The nanobody in this post covers a mostly helical face of Cas2, a CRISPR-associated endoribonuclease from Actinomycetota. Two tryptophans and a methionine lie on that face among charged side chains, with the target's C-terminal tail alongside.

Target sequence: MRTRYLLCYDVRDASRLRRTAKVAETWGYRLQYSIFICDLSAMERAWLERSLREVLDLGADYAVLVDLGPPGRSSAGRITWVSGSARLPAPGEATVV

Starting nanobody: QVQLQQSGGGLVQAGGSLRLSCAASGRTSSIKIAGWFRQAPGKEREFVGGIYRSTGLTTYADSVRGRFTISRDDAKATVYLQMNSLKPEDTAVYYCATYGAVYDGGGRTYESIWGQGTQVTVSS

Predicted starting complex, target first:
């Protein structure tokens, strides 16, 4: 059973940013430069969180996971597009690329 | 598309060492990450450690950090878990898992693939 998360991070160092992006790309679908949709089970979420802690500078960088609920119509309804719209990945597309 | 065969495990005295293996076959080039999980009797399955193919980054649960080491042999498509300084609380069934591509009639999808599990028992 998976929950859809919005992963957002802010990393200022170029090397850490590259490593953070590689971790995020493993688990999710990129919406923006540092914003991903990740469909994760509890164990996959824990793995992602530990991986991020290994590559981030915990005193300088931040990353958040926002719970969007089950993948599909419920999670899409929690997103309001102020400008434009992007195609959200179908269930399953946002886990591993 | 990807099949996992685990080997290793068994009974060992506290302070001892074991090495677990997880060999992948099939479309192994699609594997992006591999990891180890364990489940003790009466407990939920928990993360032990993992390795990312593209970066070589390893991660470990706090309870095993410094004692367990993950390595890989890309030529054999095999990931290893070297367990040192084993404690009775390390007793569990150990599972390897990978993320890989799964192809269906409409295109490419992704899922986790799990090994069959290997019992590790650490006696005091």
């Amino acid at each position: 059973m998976r929950t859809r998360y919005l992963l957002c991070y802010d990393v200022r160092d170029a090397s850490r940013l590259r490593r953070t992006a590689k971790v995020a790309e493993t688990w999710g679908y990129r919406l923006q430069y540092s914003i991903f949709i990740c469909d994760l089970s509890a164990m996959e979420r824990a793995w992602l969180e530990r991986s991020l802690r290994e590559v981030l500078d915990l005193g300088a960088d931040y990353a958040v996971l926002v719970d969007l609920g089950p993948p599909g119509r419920s999670s899409a309804g929690r997103i309001t597009w102020v400008s434009g719209s992007a195609r959200l990945p179908a269930p399953g597309e946002a886990t591993v690329v | 598309q990807v099949q996992l065969q685990q080997s290793g495990g068994g009974l060992v005295q506290a302070g001892g060492s074991l090495r677990l293996s997880c060999a992948a076959s099939g479309r192994t080039s699609s594997i992006k990450i591999a990891g180890w999980f364990r489940q003790a009797p009466g407990k939920e399955r928990e993360f032990v450690g993992g390795i990312y193919r593209s970066t070589g980054l390893t991660t470990y649960a706090d309870s095993v950090r410094g004692r367990f080491t993950i390595s890989r042999d890309d030529a054999k498509a095999t990931v290893y878990l070297q367990m040192n300084s084993l404690k009775p609380e390390d007793t569990a069934v150990y599972y390897c898992a990978t993320y890989g591509a799964v192809y269906d009639g409409g295109g490419r999808t992704y899922e986790s693939i799990w090994g069959q599990g290997t019992q590790v028992t650490v006696s005091s």

Every structure and outcome here is computed, and no affinity has been measured. Residues are numbered sequentially along each chain, without an antibody numbering scheme. Each round makes one or two swaps in the working design, the best binder so far, and is judged against it.

## Round 1: position 97 in CDR3

Problem: Is the Ala97 to Leu variant predicted to bind more tightly or more loosely than the working design?

Solution: Neither; the two come out about even. Alanine only grazes the target's Trp47, while leucine rests against it. However, the binder's Arg45 and Tyr110 lose touch with the target's Met43 and Val96, which may cancel the gain. Ala97 stays.

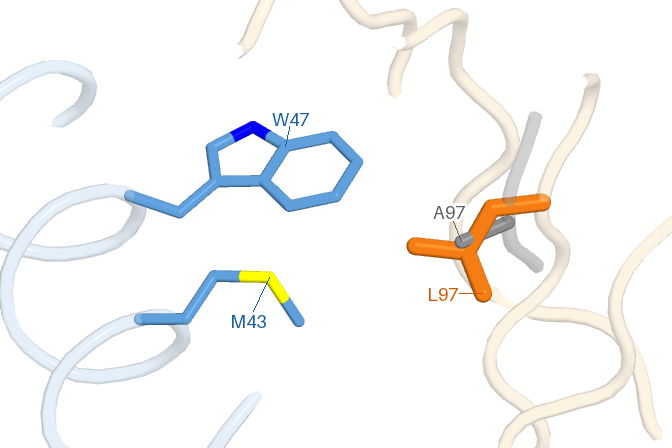
Ala97 to Leu near the target's Met43 and Trp47, with the old side chain gray, the new one orange and target residues blue. Throughout, dashed lines are the polar contacts of just the one model drawn; the text counts only contacts that most of the models share.

## Round 2: position 52 in CDR2

Problem: Where does Tyr52 to Leu stand in predicted binding?

Solution: Behind the working design. Tyrosine lies against the target's Thr26 and Ser51 and hydrogen-bonds to Trp27 and Ser51. Leucine has neither its ring nor its hydroxyl, and the variant cannot be placed reliably on the target. Tyr52 stays.

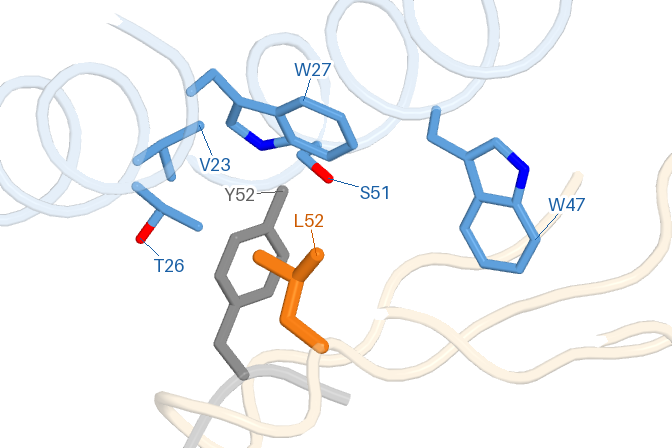
Tyr52 to Leu beside the target's Thr26, Trp27 and Ser51.

## Round 3: positions 52 and 58

Problem: If you tried Tyr52 to Leu with Thr58 to Asn, what outcome would you anticipate?

Solution: A predicted decline. Thr58, also in CDR2, only brushes the target's Glu54, and the pair's binding position is uncertain. Leu52 already falls short alone, so we learn only that Asn58 does not rescue it. Both swaps are dropped.

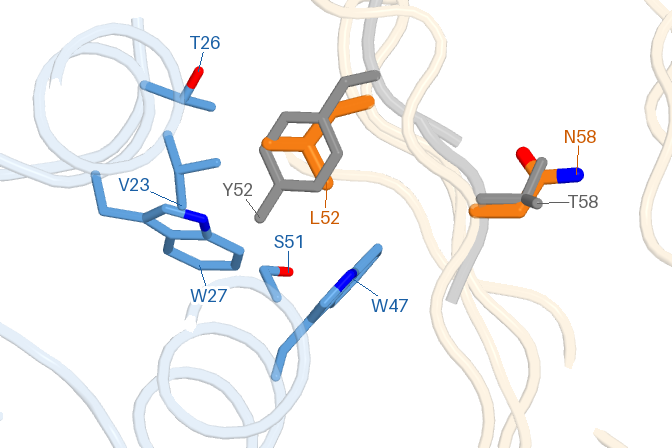
Tyr52 to Leu and Thr58 to Asn, with the target's Trp27, Trp47 and Ser51.

## Round 4: positions 35 and 57

Problem: Would Gly35 to Ala with Leu57 to Ala be predicted to bind better or worse?

Solution: Worse. Gly35 in CDR1 sits just within reach of the target's Trp47, and Leu57 in CDR2 leans on its Val55. An added methyl might crowd the first site, or trimming leucine might empty the second. With both changed and no dependable model, we cannot tell. Neither is kept.

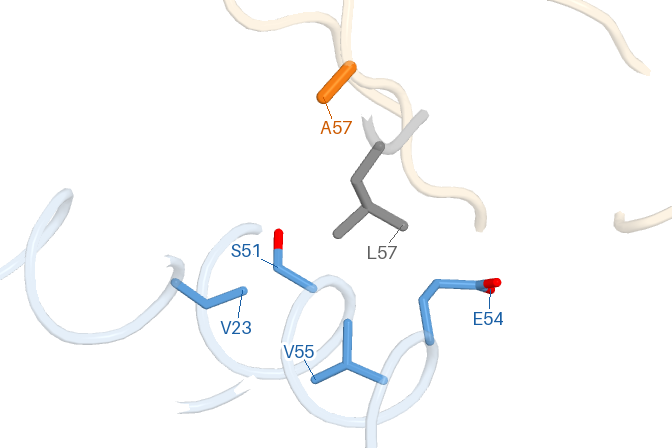
Leu57 to Ala near the target's Glu54 and Val55.

## Round 5: position 52 in CDR2

Problem: Assuming Tyr52 to Phe were built, would it beat the working design?

Solution: Probably not; it is predicted to fall short. Phenylalanine keeps the ring and removes only the hydroxyl, yet no convincing complex emerges. This suggests that the hydrogen bonds to the target's Trp27 and Ser51 help seat the binder. Tyrosine remains.

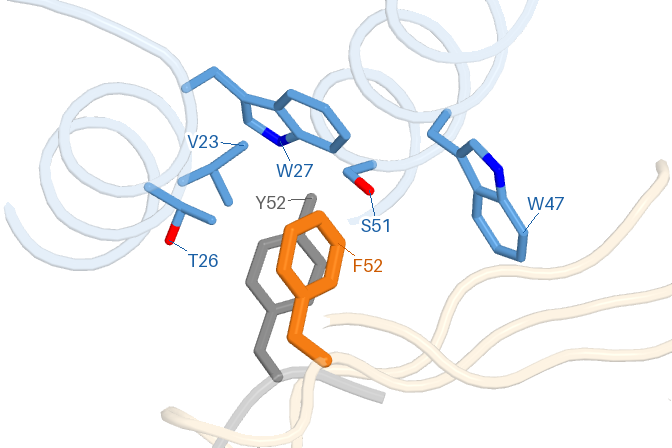
Tyr52 to Phe beside the target's Thr26, Trp27 and Ser51.

## Round 6: position 57 in CDR2

Problem: Is Leu57 to Arg expected to increase affinity?

Solution: No; a decrease is expected. A long, charged side chain replaces leucine's nonpolar contact with the target's Val55. That plausibly suits the spot poorly, though the new complex is too uncertain to show why. Leu57 stays.

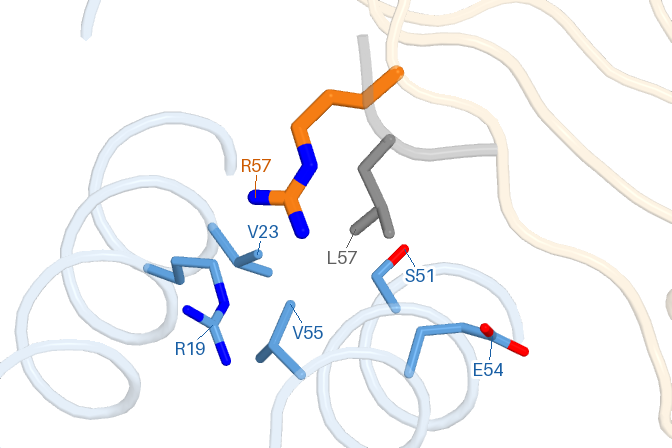
Leu57 to Arg among the target's Arg19, Glu54 and Val55.

## Round 7: position 52 in CDR2

Problem: Does Tyr52 to Gly give a tighter or a looser predicted binder?

Solution: Looser. Glycine removes the whole side chain that touches the target's Thr26, Trp27 and Ser51, and it may make the loop floppier too. Again the binder finds no trustworthy placement, and the starting sequence remains the working design.

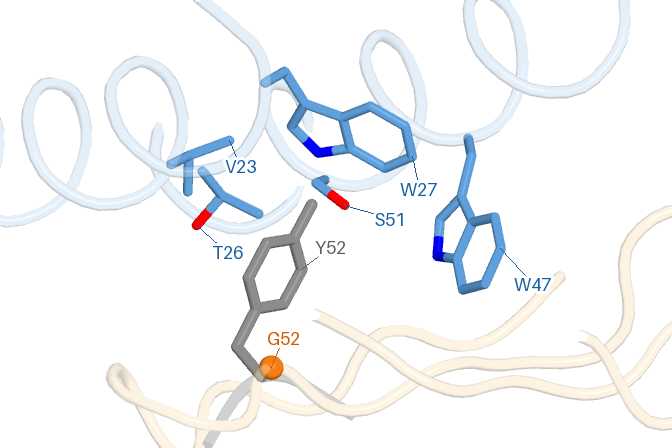
Tyr52 to Gly beside the target's Thr26, Trp27 and Ser51.

## Round 8: position 107 in CDR3

Problem: Where does the prediction put Gly107 to Arg?

Solution: Ahead of the working design. Glycine has no lasting contact, whereas arginine lightly touches Ala90 and Glu93 in the target's tail. The binder's Thr109 also gains the target's Gly92, and its Ala97 settles against Trp47. A positive charge may suit the acidic Glu93, but no salt bridge appears, so the benefit could come from repositioning the loop. Arg107 is carried forward.

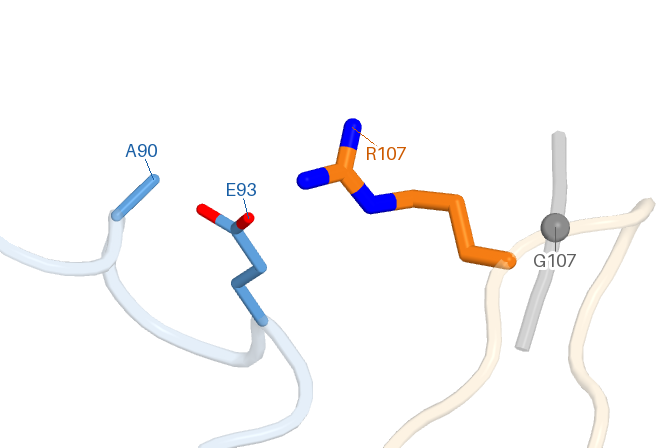
Gly107 to Arg near the target's Ala90 and Glu93, with the old binder laid onto the new pose.

## Round 9: position 110 in CDR3

Problem: What would you anticipate from Tyr110 to Leu?

Solution: A predicted improvement. Tyrosine touches the target's Val96 and makes a backbone hydrogen bond to its Arg2. Leucine instead nestles against Trp27 and pairs backbone to backbone with Gly92, so the smaller side chain seems to let CDR3 join helix and tail.

Elsewhere, the binder's Thr59 and Tyr99 gain hydrogen bonds to the target's Trp47 and Glu44, and Arg107 closes on Ala90. The binder's Ala97 loses Trp47, and its Ser112 loses a bond to Glu44. Leu110 joins the working design.

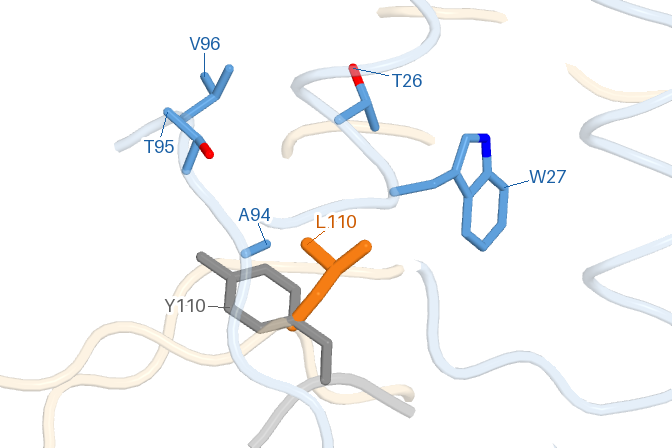
Tyr110 to Leu with the target's Trp27, Ala94 and Val96.

## Round 10: position 32 in CDR1

Problem: Would Lys32 to Ala be predicted to bind better or worse?

Solution: Worse. Lysine only skims the target's Val97, and alanine actually makes firmer contact with it. The binder's Thr109 does lose the target's Glu93, but the contacts offer no clear explanation. Lys32 stays.

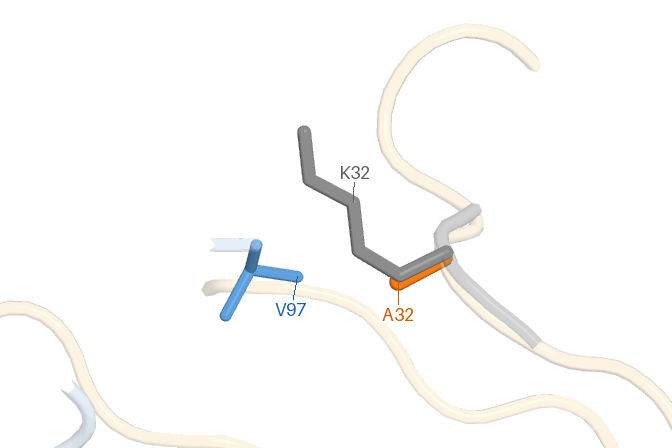
Lys32 to Ala next to the target's Val97.

## Round 11: positions 33 and 111

Problem: If built, would Ile33 to Ala with Glu111 to Lys beat the working design?

Solution: Most likely yes, according to the prediction. In CDR1, Ile33 touches the target's Thr26, Trp27 and Trp47, while alanine keeps only Trp47. Neighbors seem to use the room: the binder's Lys32 and Tyr99 reach Thr26, and Tyr52 meets Trp27. Tyr52 loses the target's Val23, though, and Thr59 loses Glu54 and its bond to Trp47.

In CDR3, Glu111 has no stable contact, while lysine brushes the target's Arg2 and Glu44, perhaps easing repulsion from the latter. Neither swap can be credited alone, and both are kept.

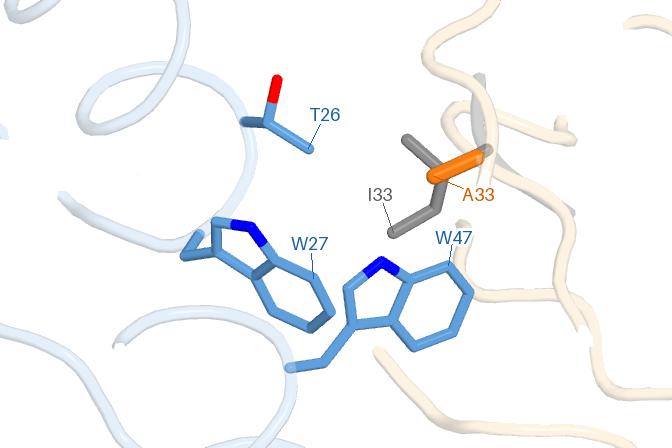
Ile33 to Ala facing the target's Thr26, Trp27 and Trp47.

## Round 12: position 57 in CDR2

Problem: Is Leu57 to Ile expected to increase affinity?

Solution: No; essentially no change is expected. Isoleucine preserves contact with the target's Val55 and adds Arg19, while the binder's Tyr52 regains Val23. The extra contacts bring no evident benefit, and two similar nonpolar side chains appear interchangeable here. Leu57 stays.

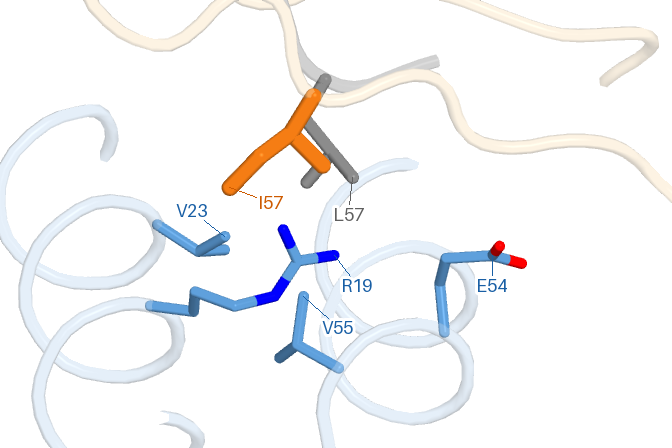
Leu57 to Ile near the target's Arg19 and Val55.

## Round 13: position 111 in CDR3

Problem: Is the Lys111 to Arg variant predicted to be tighter or looser?

Solution: Neither; it roughly matches the working design. Both side chains are positive and only graze the target's Arg2 and Glu44, so the exchange probably alters little that the target senses. Lys111 stays.

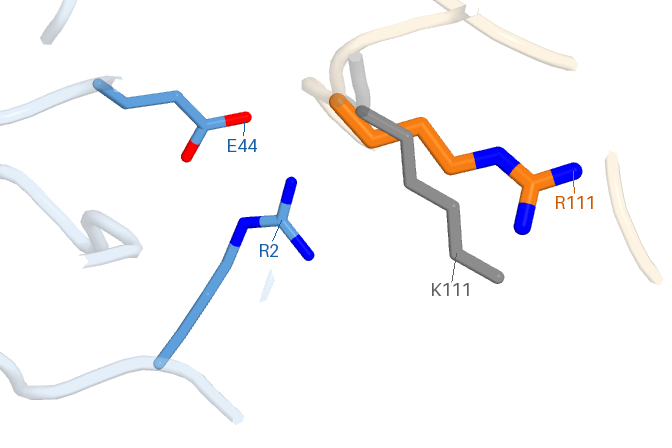
Lys111 to Arg near the target's Arg2 and Glu44.

## Round 14: position 99 in CDR3

Problem: Where does Tyr99 to Arg stand in predicted binding?

Solution: Ahead of the working design. Tyrosine rests on the target's Thr26, Trp27 and Glu44. Arginine still lies along Thr26 and Trp27, but also forms a salt bridge with Glu44 and a hydrogen bond to the Thr26 backbone. These apparently outweigh its closeness to the target's positive Arg2.

The binder's Thr59 gains hydrogen bonds to the target's Glu54 and Arg50 backbone. Its Tyr52 trades packing against Trp27 for Val23, and Ser112 loses a backbone bond to Glu44. Arg99 is carried forward.

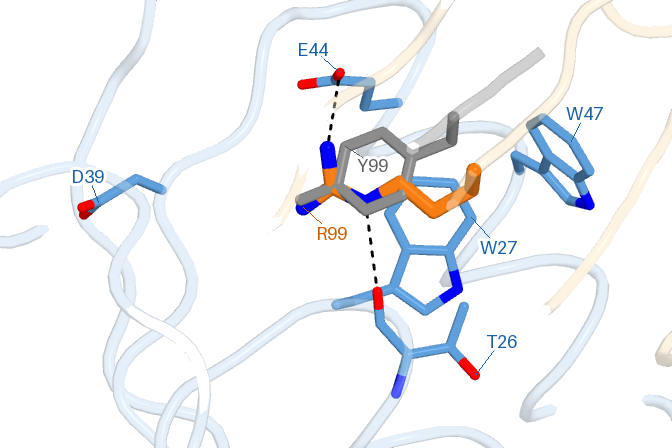
Tyr99 to Arg among the target's Thr26, Trp27 and Glu44.

## Round 15: position 33 in CDR1

Problem: If you tried Ala33 to Arg, what would you anticipate?

Solution: A large predicted decline. Arginine keeps alanine's contact with the target's Trp47, adds Trp27 and hydrogen-bonds to the Thr26 backbone. But the binder's Arg99 loses its own bond to that backbone, and Thr59 loses its bonds to the target's Arg50 and Glu54. The two arginines seem to compete for one site, unsettling the interface. Ala33 stays.

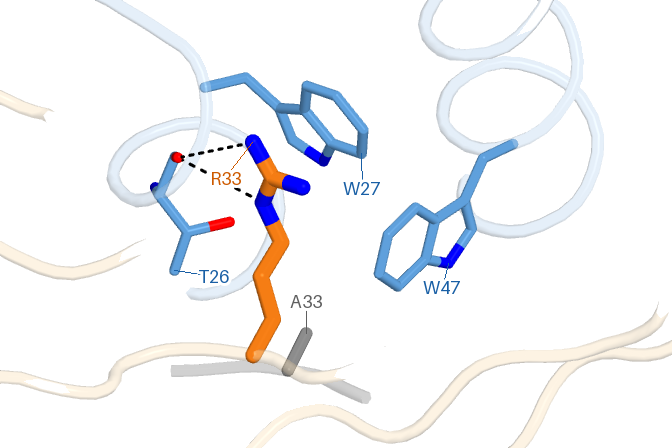
Ala33 to Arg facing the target's Thr26, Trp27 and Trp47.

## Round 16: positions 32 and 109

Problem: Would Lys32 to Ala with Thr109 to Val be predicted to bind better or worse?

Solution: Neither; about the same. Alanine loosens lysine's contact with the target's Thr26, while valine, shaped much like threonine, keeps CDR3 against its Gly92. Ala32 alone fell behind earlier, so either valine compensates or the intervening swaps make lysine less important. Neither swap is kept.

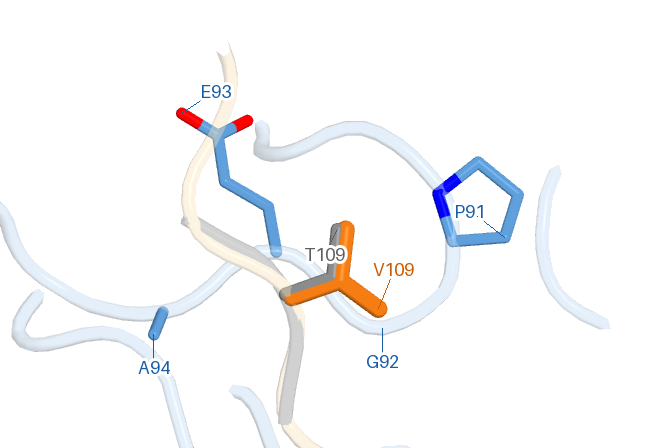
Thr109 to Val beside the target's Gly92 and Glu93.

## Round 17: position 52 in CDR2

Problem: Assuming Tyr52 to Ser were built, would it beat the working design?

Solution: Probably not; the prediction has it falling short. Serine has a hydroxyl but seems too short to deliver it, holding none of tyrosine's contacts with the target's Val23, Thr26, Trp27 and Ser51. The binder's Ser54, Thr55 and Ala97 pick up the target's Lys22, Arg19 and Trp47, respectively, but Thr59 loses Ser51 and its bond to Glu54. Tyr52 stays.

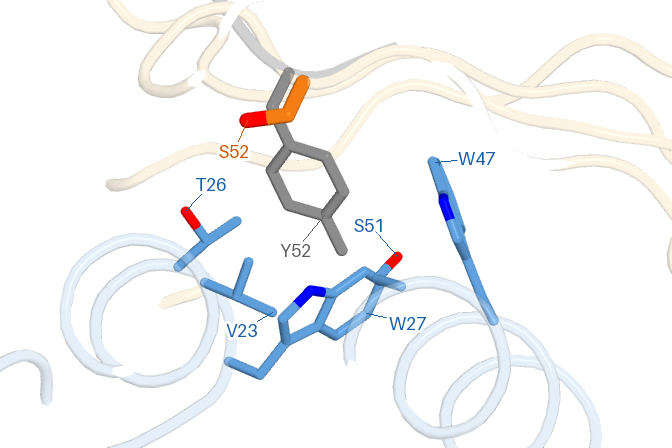
Tyr52 to Ser with the target's Val23, Thr26, Trp27 and Ser51.

## What this target wants

The best design overall comes from round 14 and carries Ile33 to Ala, Tyr99 to Arg, Gly107 to Arg, Tyr110 to Leu and Glu111 to Lys. It is predicted to bind far better than the starting nanobody, with a confidently modelled interface.

Final sequence: QVQLQQSGGGLVQAGGSLRLSCAASGRTSSIKAAGWFRQAPGKEREFVGGIYRSTGLTTYADSVRGRFTISRDDAKATVYLQMNSLKPEDTAVYYCATRGAVYDGGRRTLKSIWGQGTQVTVSS

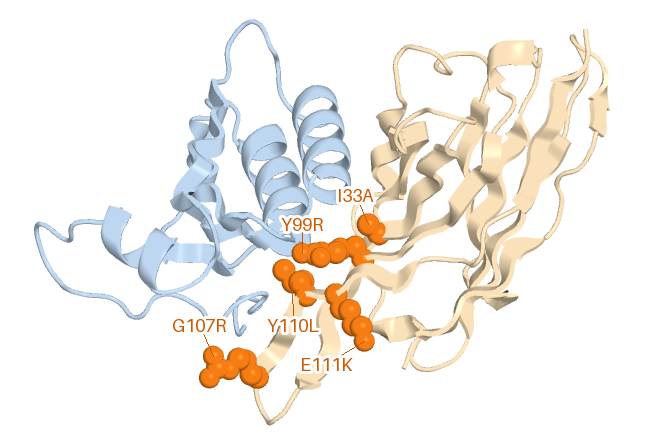
The final complex, with the target pale blue, the binder pale orange and side chains that differ from the start as orange spheres.

The predictions favor tyrosine at binder position 52, where ring and hydroxyl together appear necessary to engage the target's Trp27 and Ser51. They favor leucine or isoleucine at 57 and arginine at 99, paired with the target's Glu44. Leu110 spans the target's Trp27 and tail, with Arg107 also along the tail. Alanine at 33 and a positive residue at 111 are supported as a pair.

Other contacts persist without being tested. The binder's Phe37, Phe47 and Trp114 cover the target's Met43 and Trp47, and its Arg65 forms a salt bridge with Glu54.

The predictions argue against replacing Tyr52, putting arginine at 57, trimming Lys32 on its own and, above all, crowding Arg99 with another arginine at 33. A new contact is a poor bargain when it displaces the hydrogen bonds around it.